Nanobody substitutions against TsaE

The target is the tRNA threonylcarbamoyladenosine biosynthesis protein TsaE from a Pelagibacteraceae bacterium.

Target sequence: MIKILITSLKKTEKLAKQFAAKSKINDIYFLRGELGSGKTTFARFFIHEVARLNKKKIKEPITSPTYNLINNYNCGNNINICHADLYRMKTIKEIEKIGFFEEIENKIVLIEWPEKIKKILKKKIDILFIKKNK

Starting nanobody, numbered sequentially along the chain: QVQLVESGGGLVQAGGSLRLSCTASGRTSSISQVAWFRQAPGKEREFLATVRLSNDKIYYMDSVKGRFTISRDKGKNTVYLQMDSLKPEDTAVYYCTAIVRRNGLTFYWGQGTQVTVSS

Here is the predicted structure of the unmutated complex.
């Protein structure tokens, strides 16, 4: 598990770009941390950087997937990112039967609130976002 | 975008039956799956059953399997939940939900319909 102390927007951007540059199709990133710890902001920078590295500009806003469960982004060169938020999901069976695991296949995957599925997805990059007091 | 309206709830005695309807409007061709949930007072929301619209494949949770049945009327954009052998523990607000796979995986929820099963 990788622990990230979030001290600024610029630090979040730098880290997101570093992870994006190393990312490959089928990589799964667990973005863990309390509300407001920088998970969605990190995902936003990550997605833009993957697109930039593949000479694509993402025109639509990159928003929290709270209502959509999953937002997909075409980053060019057949690279797609799945940005998911499992906060409102109650059981593993529910997640399975609504088609979540099918939807994440052959993509780079960023999952906020991944706790219910951490035992199912064994090959992942687990990132804990720690908010600095004050 | 998709709008959903549930109907068919009400009061019924234990052992009785109800048929719930979930009627979709808007971009209904984008709906890939419909699911039924319920929430009893003071309890967490419970997933009950789902149907994939492309192949009509249905899954039921064990708590309702054999008692609840999903069916569809494609012409009316309506999914039904037939509930038989109702028990007092089935008392809840029942929600249908449309699952859209268009640039993501998005849930659209109806407002719910109350089902009350008296003993």
């Amino acid at each position: 598990m990788i622990k990230i102390l979030i001290t600024s927007l610029k630090k979040t951007e730098k880290l997101a770009k570093q992870f994006a540059a190393k990312s490959k199709i089928n990589d799964i990133y667990f973005l863990r941390g309390e509300l407001g710890s920088g998970k969605t902001t990190f995902a936003r920078f990550f997605i833009h950087e993957v697109a930039r590295l593949n000479k694509k500009k993402i025109k639509e806003p990159i928003t929290s997937p709270t209502y959509n469960l999953i937002n997909n982004y075409n980053c060019g060169n057949n690279i797609n990112i799945c940005h998911a938020d499992l906060y409102r999901m109650k059981t593993i069976k529910e997640i399975e039967k609504i088609g979540f695991f099918e939807e994440i296949e052959n993509k780079i995957v960023l999952i906020e609130w991944p706790e219910k599925i951490k035992k199912i997805l064994k090959k992942k990059i687990d990132i804990l976002f720690i908010k600095k007091n004050k | 975008q998709v709008q959903l309206v549930e109907s068919g709830g009400g009061l019924v005695q234990a052992g009785g039956s109800l048929r719930l309807s979930c009627t979709a409007s808007g971009r209904t061709s984008s709906i890939s799956q419909v699911a039924w949930f319920r929430q009893a007072p003071g309890k967490e929301r419970e997933f009950l059953a789902t149907v994939r619209l492309s192949n009509d494949k249905i899954y039921y949770m064990d708590s309702v399997k054999g008692r609840f049945t999903i069916s569809r009327d494609k012409g009316k954009n309506t999914v039904y939940l037939q509930m038989d052998s109702l028990k007092p523990e089935d008392t809840a607000v029942y929600y249908c939900t449309a699952i859209v796979r268009r640039n993501g995986l998005t849930f659209y929820w109806g407002q719910g319909t109350q089902v009350t099963v008296s003993s």

All structures and binding effects here are model predictions, not experimental findings.

Should the variant with binder Thr106 to Phe and Phe107 to Tyr, both in CDR3, be considered a downgrade from the starting design? Prediction: No, an upgrade, and it becomes the running best. Phe106 rests against target Asn68, as threonine did. Tyr107 keeps its contact with target Ile98, gives up Leu69, and hydrogen bonds to Glu94. The target's Ile98 backbone also gains a hydrogen bond from binder Gln33 and loses one from binder Arg101. Either substitution, or both, could account for the improvement.

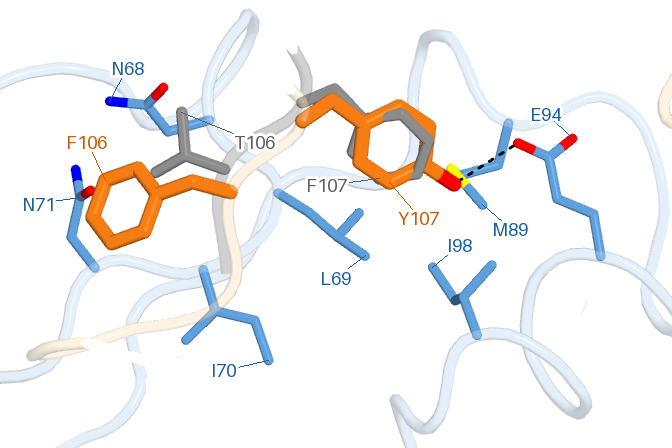
Thr106 to Phe and Phe107 to Tyr near target Asn68, Leu69, Glu94 and Ile98, with old side chains gray, new ones orange and target residues blue. Throughout, dashed lines are the polar contacts of just the one model drawn; the text follows the consensus of the predictions, so the two can differ.

Would Phe106 to Val make the binder better? Prediction: Probably not; it looks worse. Valine still touches target Asn68, and binder Leu105 adds a contact with target Glu103. The partners alone do not explain the decline, but a broad ring may cover this target loop better than a short, branched side chain.

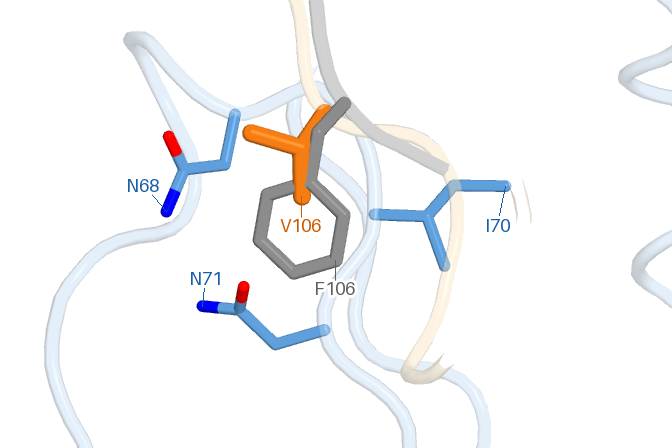
Phe106 to Val beside target Asn68, Ile70 and Asn71.

Consider Tyr59 to Gln in CDR2 with Arg101 to Trp in CDR3. Does the pair raise, lower, or preserve binding? Prediction: Lowers it greatly, and the binder can no longer be placed reliably. Tyr59 lies against target Lys93 and Lys97, while Arg101 forms a salt bridge with target Glu103. The variant removes both that aromatic surface and that positive charge, so their effects cannot be separated.

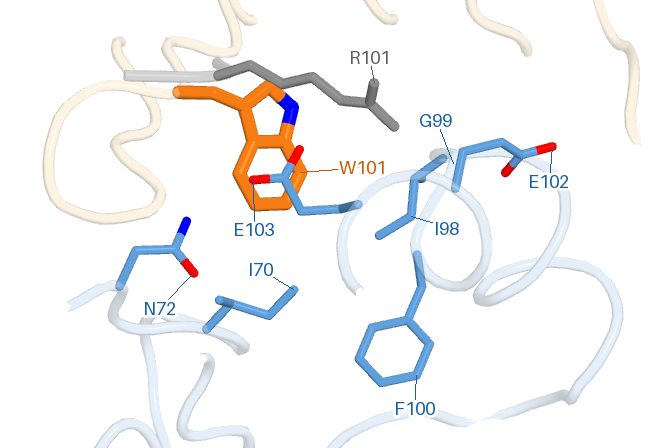
Arg101 to Trp near target Ile98, Glu102 and Glu103.

Claim: the Leu105 to Ser variant, in CDR3, is a better binder than the running best. Agree or disagree? Prediction: Disagree; it binds far worse, with no dependable model of the complex. Leu105 nestles among target Leu69, Ile70 and Ile98, and its backbone hydrogen bonds to that of Ile70. Small, polar serine probably leaves this hydrophobic patch unfilled.

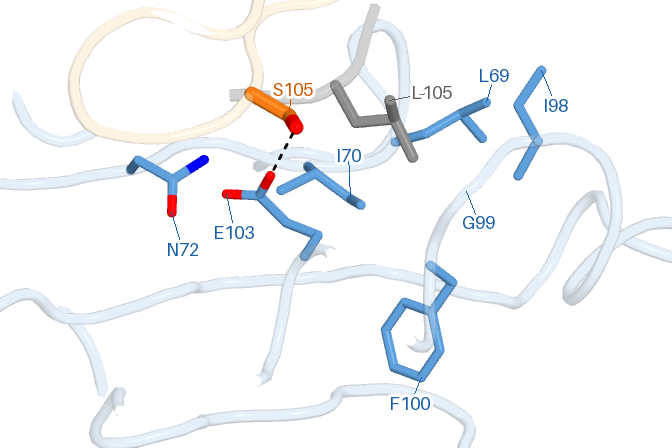
Leu105 to Ser among target Leu69, Ile70 and Ile98.

We would like to know whether Gly104 to Thr, in CDR3, is a downgrade from the running best. Prediction: Yes, a large downgrade, and the binding geometry becomes uncertain. Gly104 only grazes target Ile70, Asn72 and Glu103, but it sits between two binder residues whose backbones pair with a target strand. That pairing may need glycine's small size or its unusual backbone freedom.

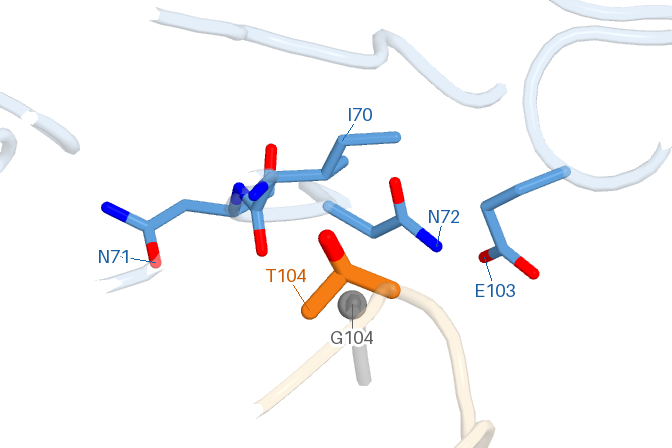
Gly104 to Thr, overlaid on the earlier design's pose, near target Ile70, Asn72 and Glu103.

Would Tyr59 to Glu make the binder better? Prediction: Probably not; it looks far worse, and no trustworthy arrangement emerges. A negative charge might seem suited to target Lys93 and Lys97. However, lysine also has a long hydrocarbon stem, and tyrosine's ring probably offers those stems a surface that glutamate cannot.

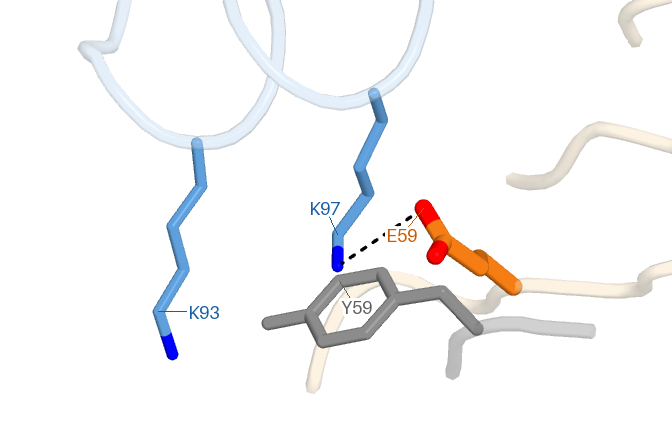
Tyr59 to Glu beside target Lys93 and Lys97.

Consider Gln33 to His in CDR1. Does it raise, lower, or preserve binding? Prediction: Lowers it sharply, leaving the binder's placement unresolved. Gln33 lies against target Ile98 and hydrogen bonds to the backbone of Lys97 and Ile98. A stiffer histidine may be unable to reproduce those bonds, which could be costly in this version of the binder.

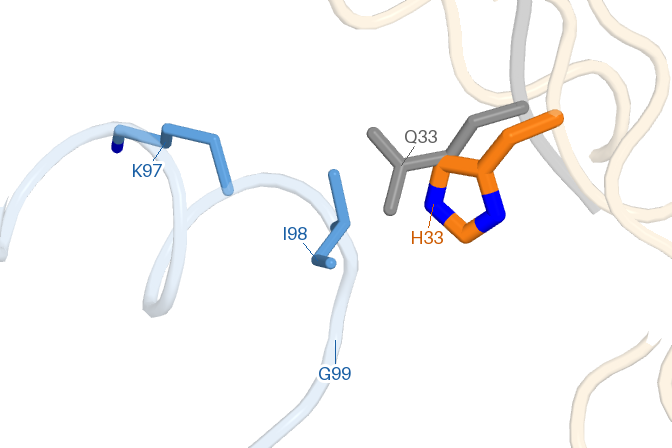
Gln33 to His near target Lys97, Ile98 and Gly99.

Claim: the Asn103 to Leu variant, in CDR3, is a better binder than the running best. Agree or disagree? Prediction: Disagree; it binds much worse and has no convincing docked position. Binder Asn103 pairs with target Asn72 through a backbone hydrogen bond, which leucine could also make in principle. Asparagine may instead matter because it favors the loop shape that presents this backbone.

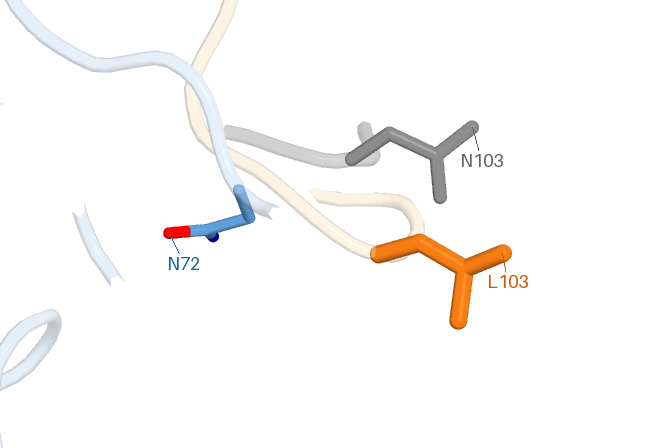
Asn103 to Leu beside target Asn72.

Should Tyr107 to Met be considered a downgrade from the running best? Prediction: No, an upgrade, and it is carried forward with Phe106 as the new running best. Tyrosine's hydrogen bond to target Glu94 disappears, and methionine only brushes target Tyr67, Asn68, Leu69, Met89 and Ile98. Binder Leu105 gains contact with target Glu103, while binder Gln33 loses its bond to the target's Ile98 backbone. These contacts do not readily explain the gain, though a flexible, nonpolar chain may fit these largely hydrophobic surroundings more easily than a ring.

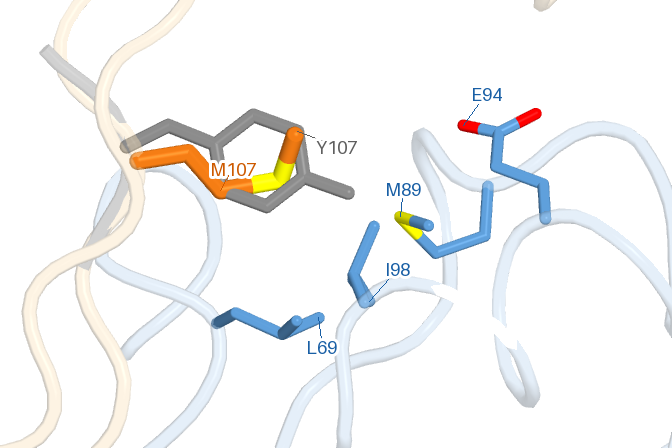
Tyr107 to Met among target Leu69, Met89, Glu94 and Ile98.

Would Ile99 to Ser with Leu105 to Ile, both in CDR3, make the binder better? Prediction: Probably not; it looks far worse, and the complex cannot be modelled with confidence. Binder Ile99 rests on target Ile98, and binder Leu105 on target Leu69, Ile70 and Glu103. Serine removes hydrophobic surface, while isoleucine moves a branch closer to the backbone. Either change could disturb the fit.

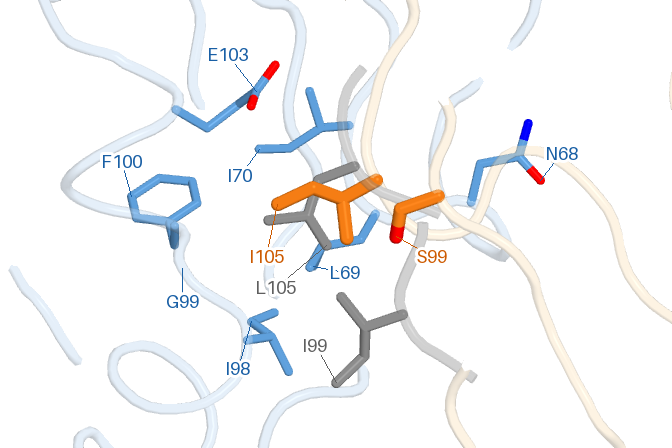
Ile99 to Ser and Leu105 to Ile near target Leu69, Ile70, Ile98 and Glu103.

Consider Gly104 to Tyr. Does it raise, lower, or preserve binding? Prediction: Lowers it greatly. Where glycine hardly met the target, the ring now leans on target Asn72, but binder Asn103 loses its backbone hydrogen bond to that same residue. The added contact seems to come at the expense of strand pairing.

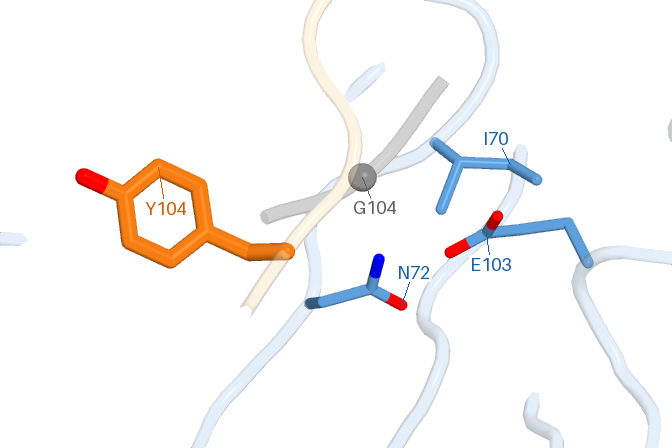
Gly104 to Tyr near target Ile70, Asn72 and Glu103.

Claim: the Gly104 to Ser variant is a better binder than the running best. Agree or disagree? Prediction: Disagree; it binds far worse. Serine hydrogen bonds to the backbone of target Asn72, and binder Arg101 to that of target Ile98, yet the pairing of binder Asn103 with target Asn72 is lost again. Together with threonine and tyrosine, this suggests that even a small side chain at position 104 upsets the loop.

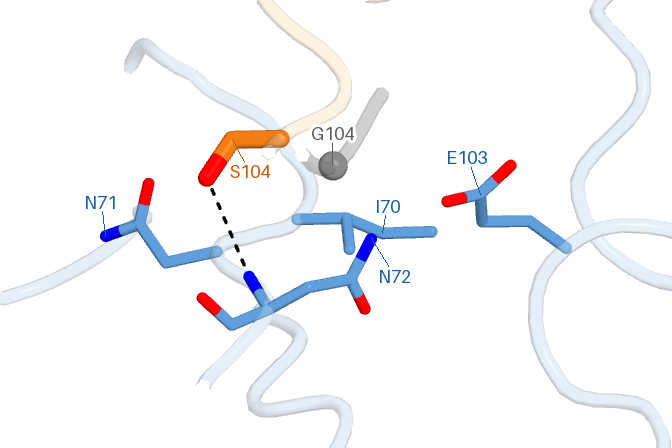
Gly104 to Ser near target Ile70, Asn71, Asn72 and Glu103.

We would like to know whether Tyr59 to Met is a downgrade from the running best. Prediction: Yes, a large one. Methionine keeps target Lys97 but loses Lys93, and binder Phe47 parts from target Glu94. New contacts between binder Arg45 and target Lys90, binder Arg101 and the target's Gly99 backbone, and binder Met107 and target Met89 do not compensate. Hydrophobic character alone appears insufficient at position 59.

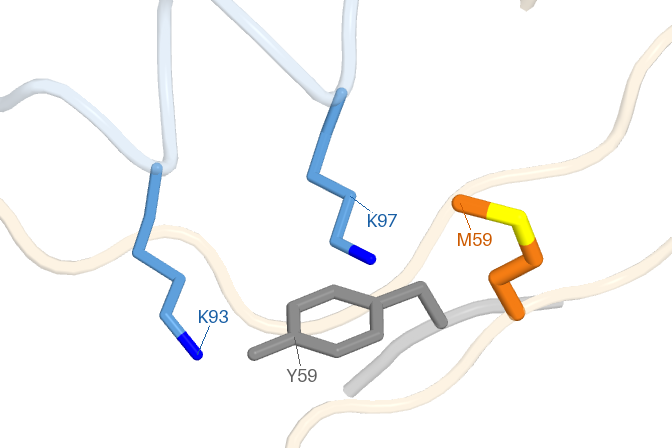
Tyr59 to Met beside target Lys93 and Lys97.

Would Tyr59 to Val make the binder better? Prediction: Probably not; it looks much worse. Valine likewise reaches target Lys97 but not Lys93, and the salt bridge between binder Arg52 and target Glu102 disappears. The substitutions at position 59 all suggest that tyrosine's broad ring is valuable because it spans both lysines along the target helix.

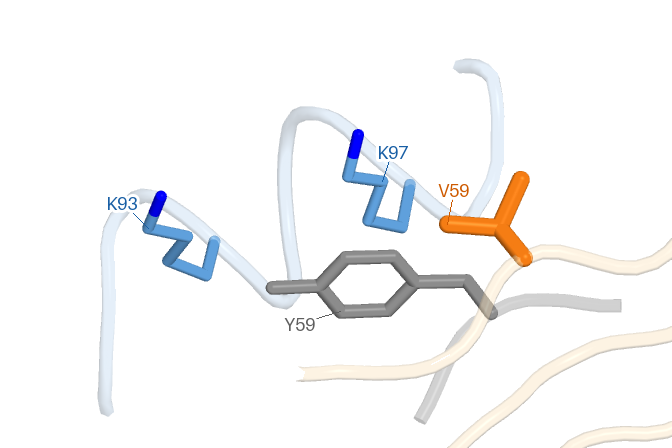
Tyr59 to Val beside target Lys93 and Lys97.

Consider Ile99 to Leu. Does it raise, lower, or preserve binding? Prediction: Lowers it. Leucine still meets target Ile98, and binder Asn103 adds a hydrogen bond to the backbone of target Asn72. The contacts offer no clear explanation; isoleucine's branching may simply fit better or hold the base of CDR3 more firmly.

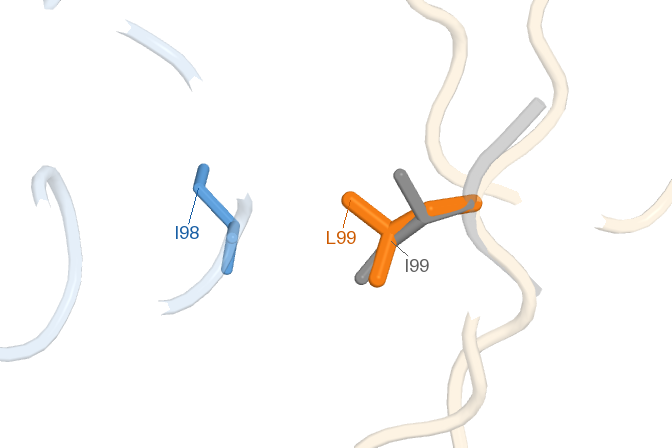
Ile99 to Leu beside target Ile98.

Claim: the variant with Gln33 to His and Val34 to Asn, both in CDR1, is a better binder than the running best. Agree or disagree? Prediction: Disagree; it is about equal, so the running best stays. Histidine keeps contact with target Ile98 but lacks glutamine's bond to the Lys97 backbone, and neither residue at position 34 steadily touches the target. Binder Thr50 gains target Lys97, while binder Leu105 loses target Glu103. Histidine fared far worse earlier, but both Asn34 and Met107 are new since then, so either could explain the tolerance.

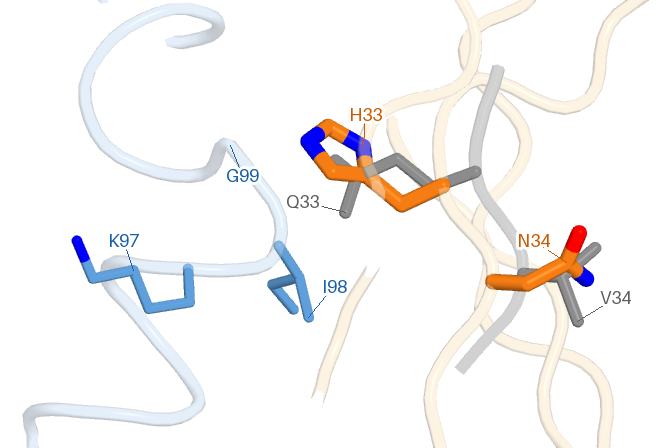
Gln33 to His and Val34 to Asn near target Lys97, Ile98 and Gly99.

Should Arg52 to Phe in CDR2, together with Phe106 to Ile, be considered a downgrade from the running best? Prediction: Yes, a large downgrade. Phe52 cannot form arginine's salt bridge with target Glu102 and only skims Lys97, while Ile106 stays against target Asn68. Binder Arg101 also exchanges its salt bridge with target Glu103 for a hydrogen bond to the Ile98 backbone. Losing these charge pairs is a plausible cause, although losing the ring at position 106 may contribute.

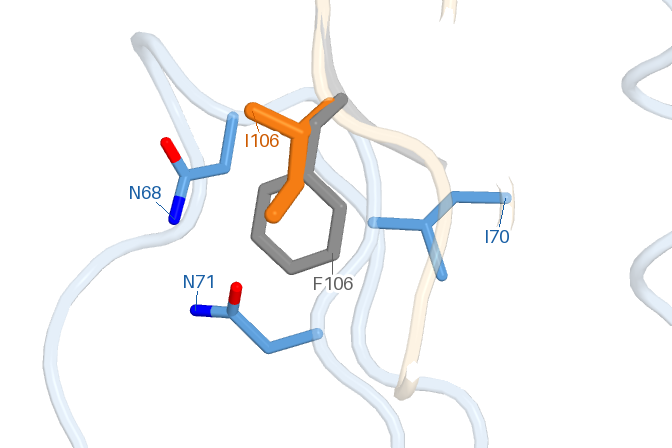
Phe106 to Ile beside target Asn68, Ile70 and Asn71.

Would Leu105 to Val with Phe106 to Tyr make the binder better? Prediction: Probably not; it looks worse. Val105 retains the contacts with target Leu69, Ile70 and Glu103, including the backbone pairing with Ile70, and Tyr106 still meets target Asn68. Binder Arg101, however, again trades target Glu103 for the Ile98 backbone. A small shift of the loop may be responsible, but it cannot be assigned to either substitution.

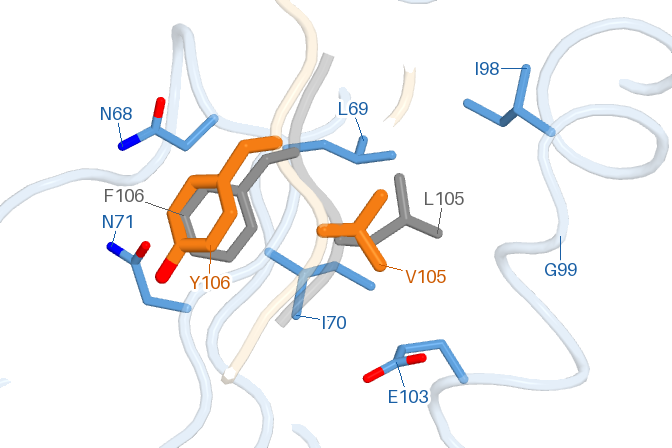
Leu105 to Val and Phe106 to Tyr near target Asn68, Leu69, Ile70 and Glu103.

The best design overall carries Thr106 to Phe and Phe107 to Met. It is predicted to bind far better than the starting nanobody, with moderate confidence in the modelled interface.

Final sequence: QVQLVESGGGLVQAGGSLRLSCTASGRTSSISQVAWFRQAPGKEREFLATVRLSNDKIYYMDSVKGRFTISRDKGKNTVYLQMDSLKPEDTAVYYCTAIVRRNGLFMYWGQGTQVTVSS

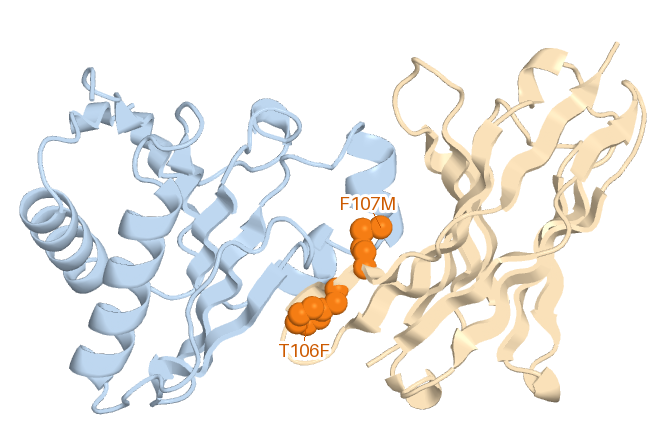
The whole final complex, with the target pale blue, the binder pale orange and the side chains that differ from the start as orange spheres.

The predictions favor a binder whose CDR3 pairs with the target strand at Ile70 and Asn72, using Asn103, Gly104 and Leu105. They favor hydrophobic cover for target Leu69, Ile70 and Ile98 from binder Leu105 and Ile99, phenylalanine at position 106 against target Asn68, and flexible methionine over tyrosine at 107.

On the helical surface, they favor binder Tyr59 across target Lys93 and Lys97, with binder Arg52 and Arg101 facing target Glu102 and Glu103, although neither arginine was changed alone. Binder Gln33 bonds to the target's Lys97 backbone and is the safer choice, since histidine is tolerated in only one setting. The framework contributes through Phe37, Phe47 and Met61 against target Lys93, Glu94 and Lys97, and through Arg45, which reaches target Glu94 and the Arg88 backbone in the final model; none of these was varied.

The predictions argue against adding a side chain at binder position 104, putting leucine at 103, making 105 small and polar, or removing the ring at 59. Extra hydrogen bonds appear to be a poor trade when they displace the strand pairing or the salt bridges.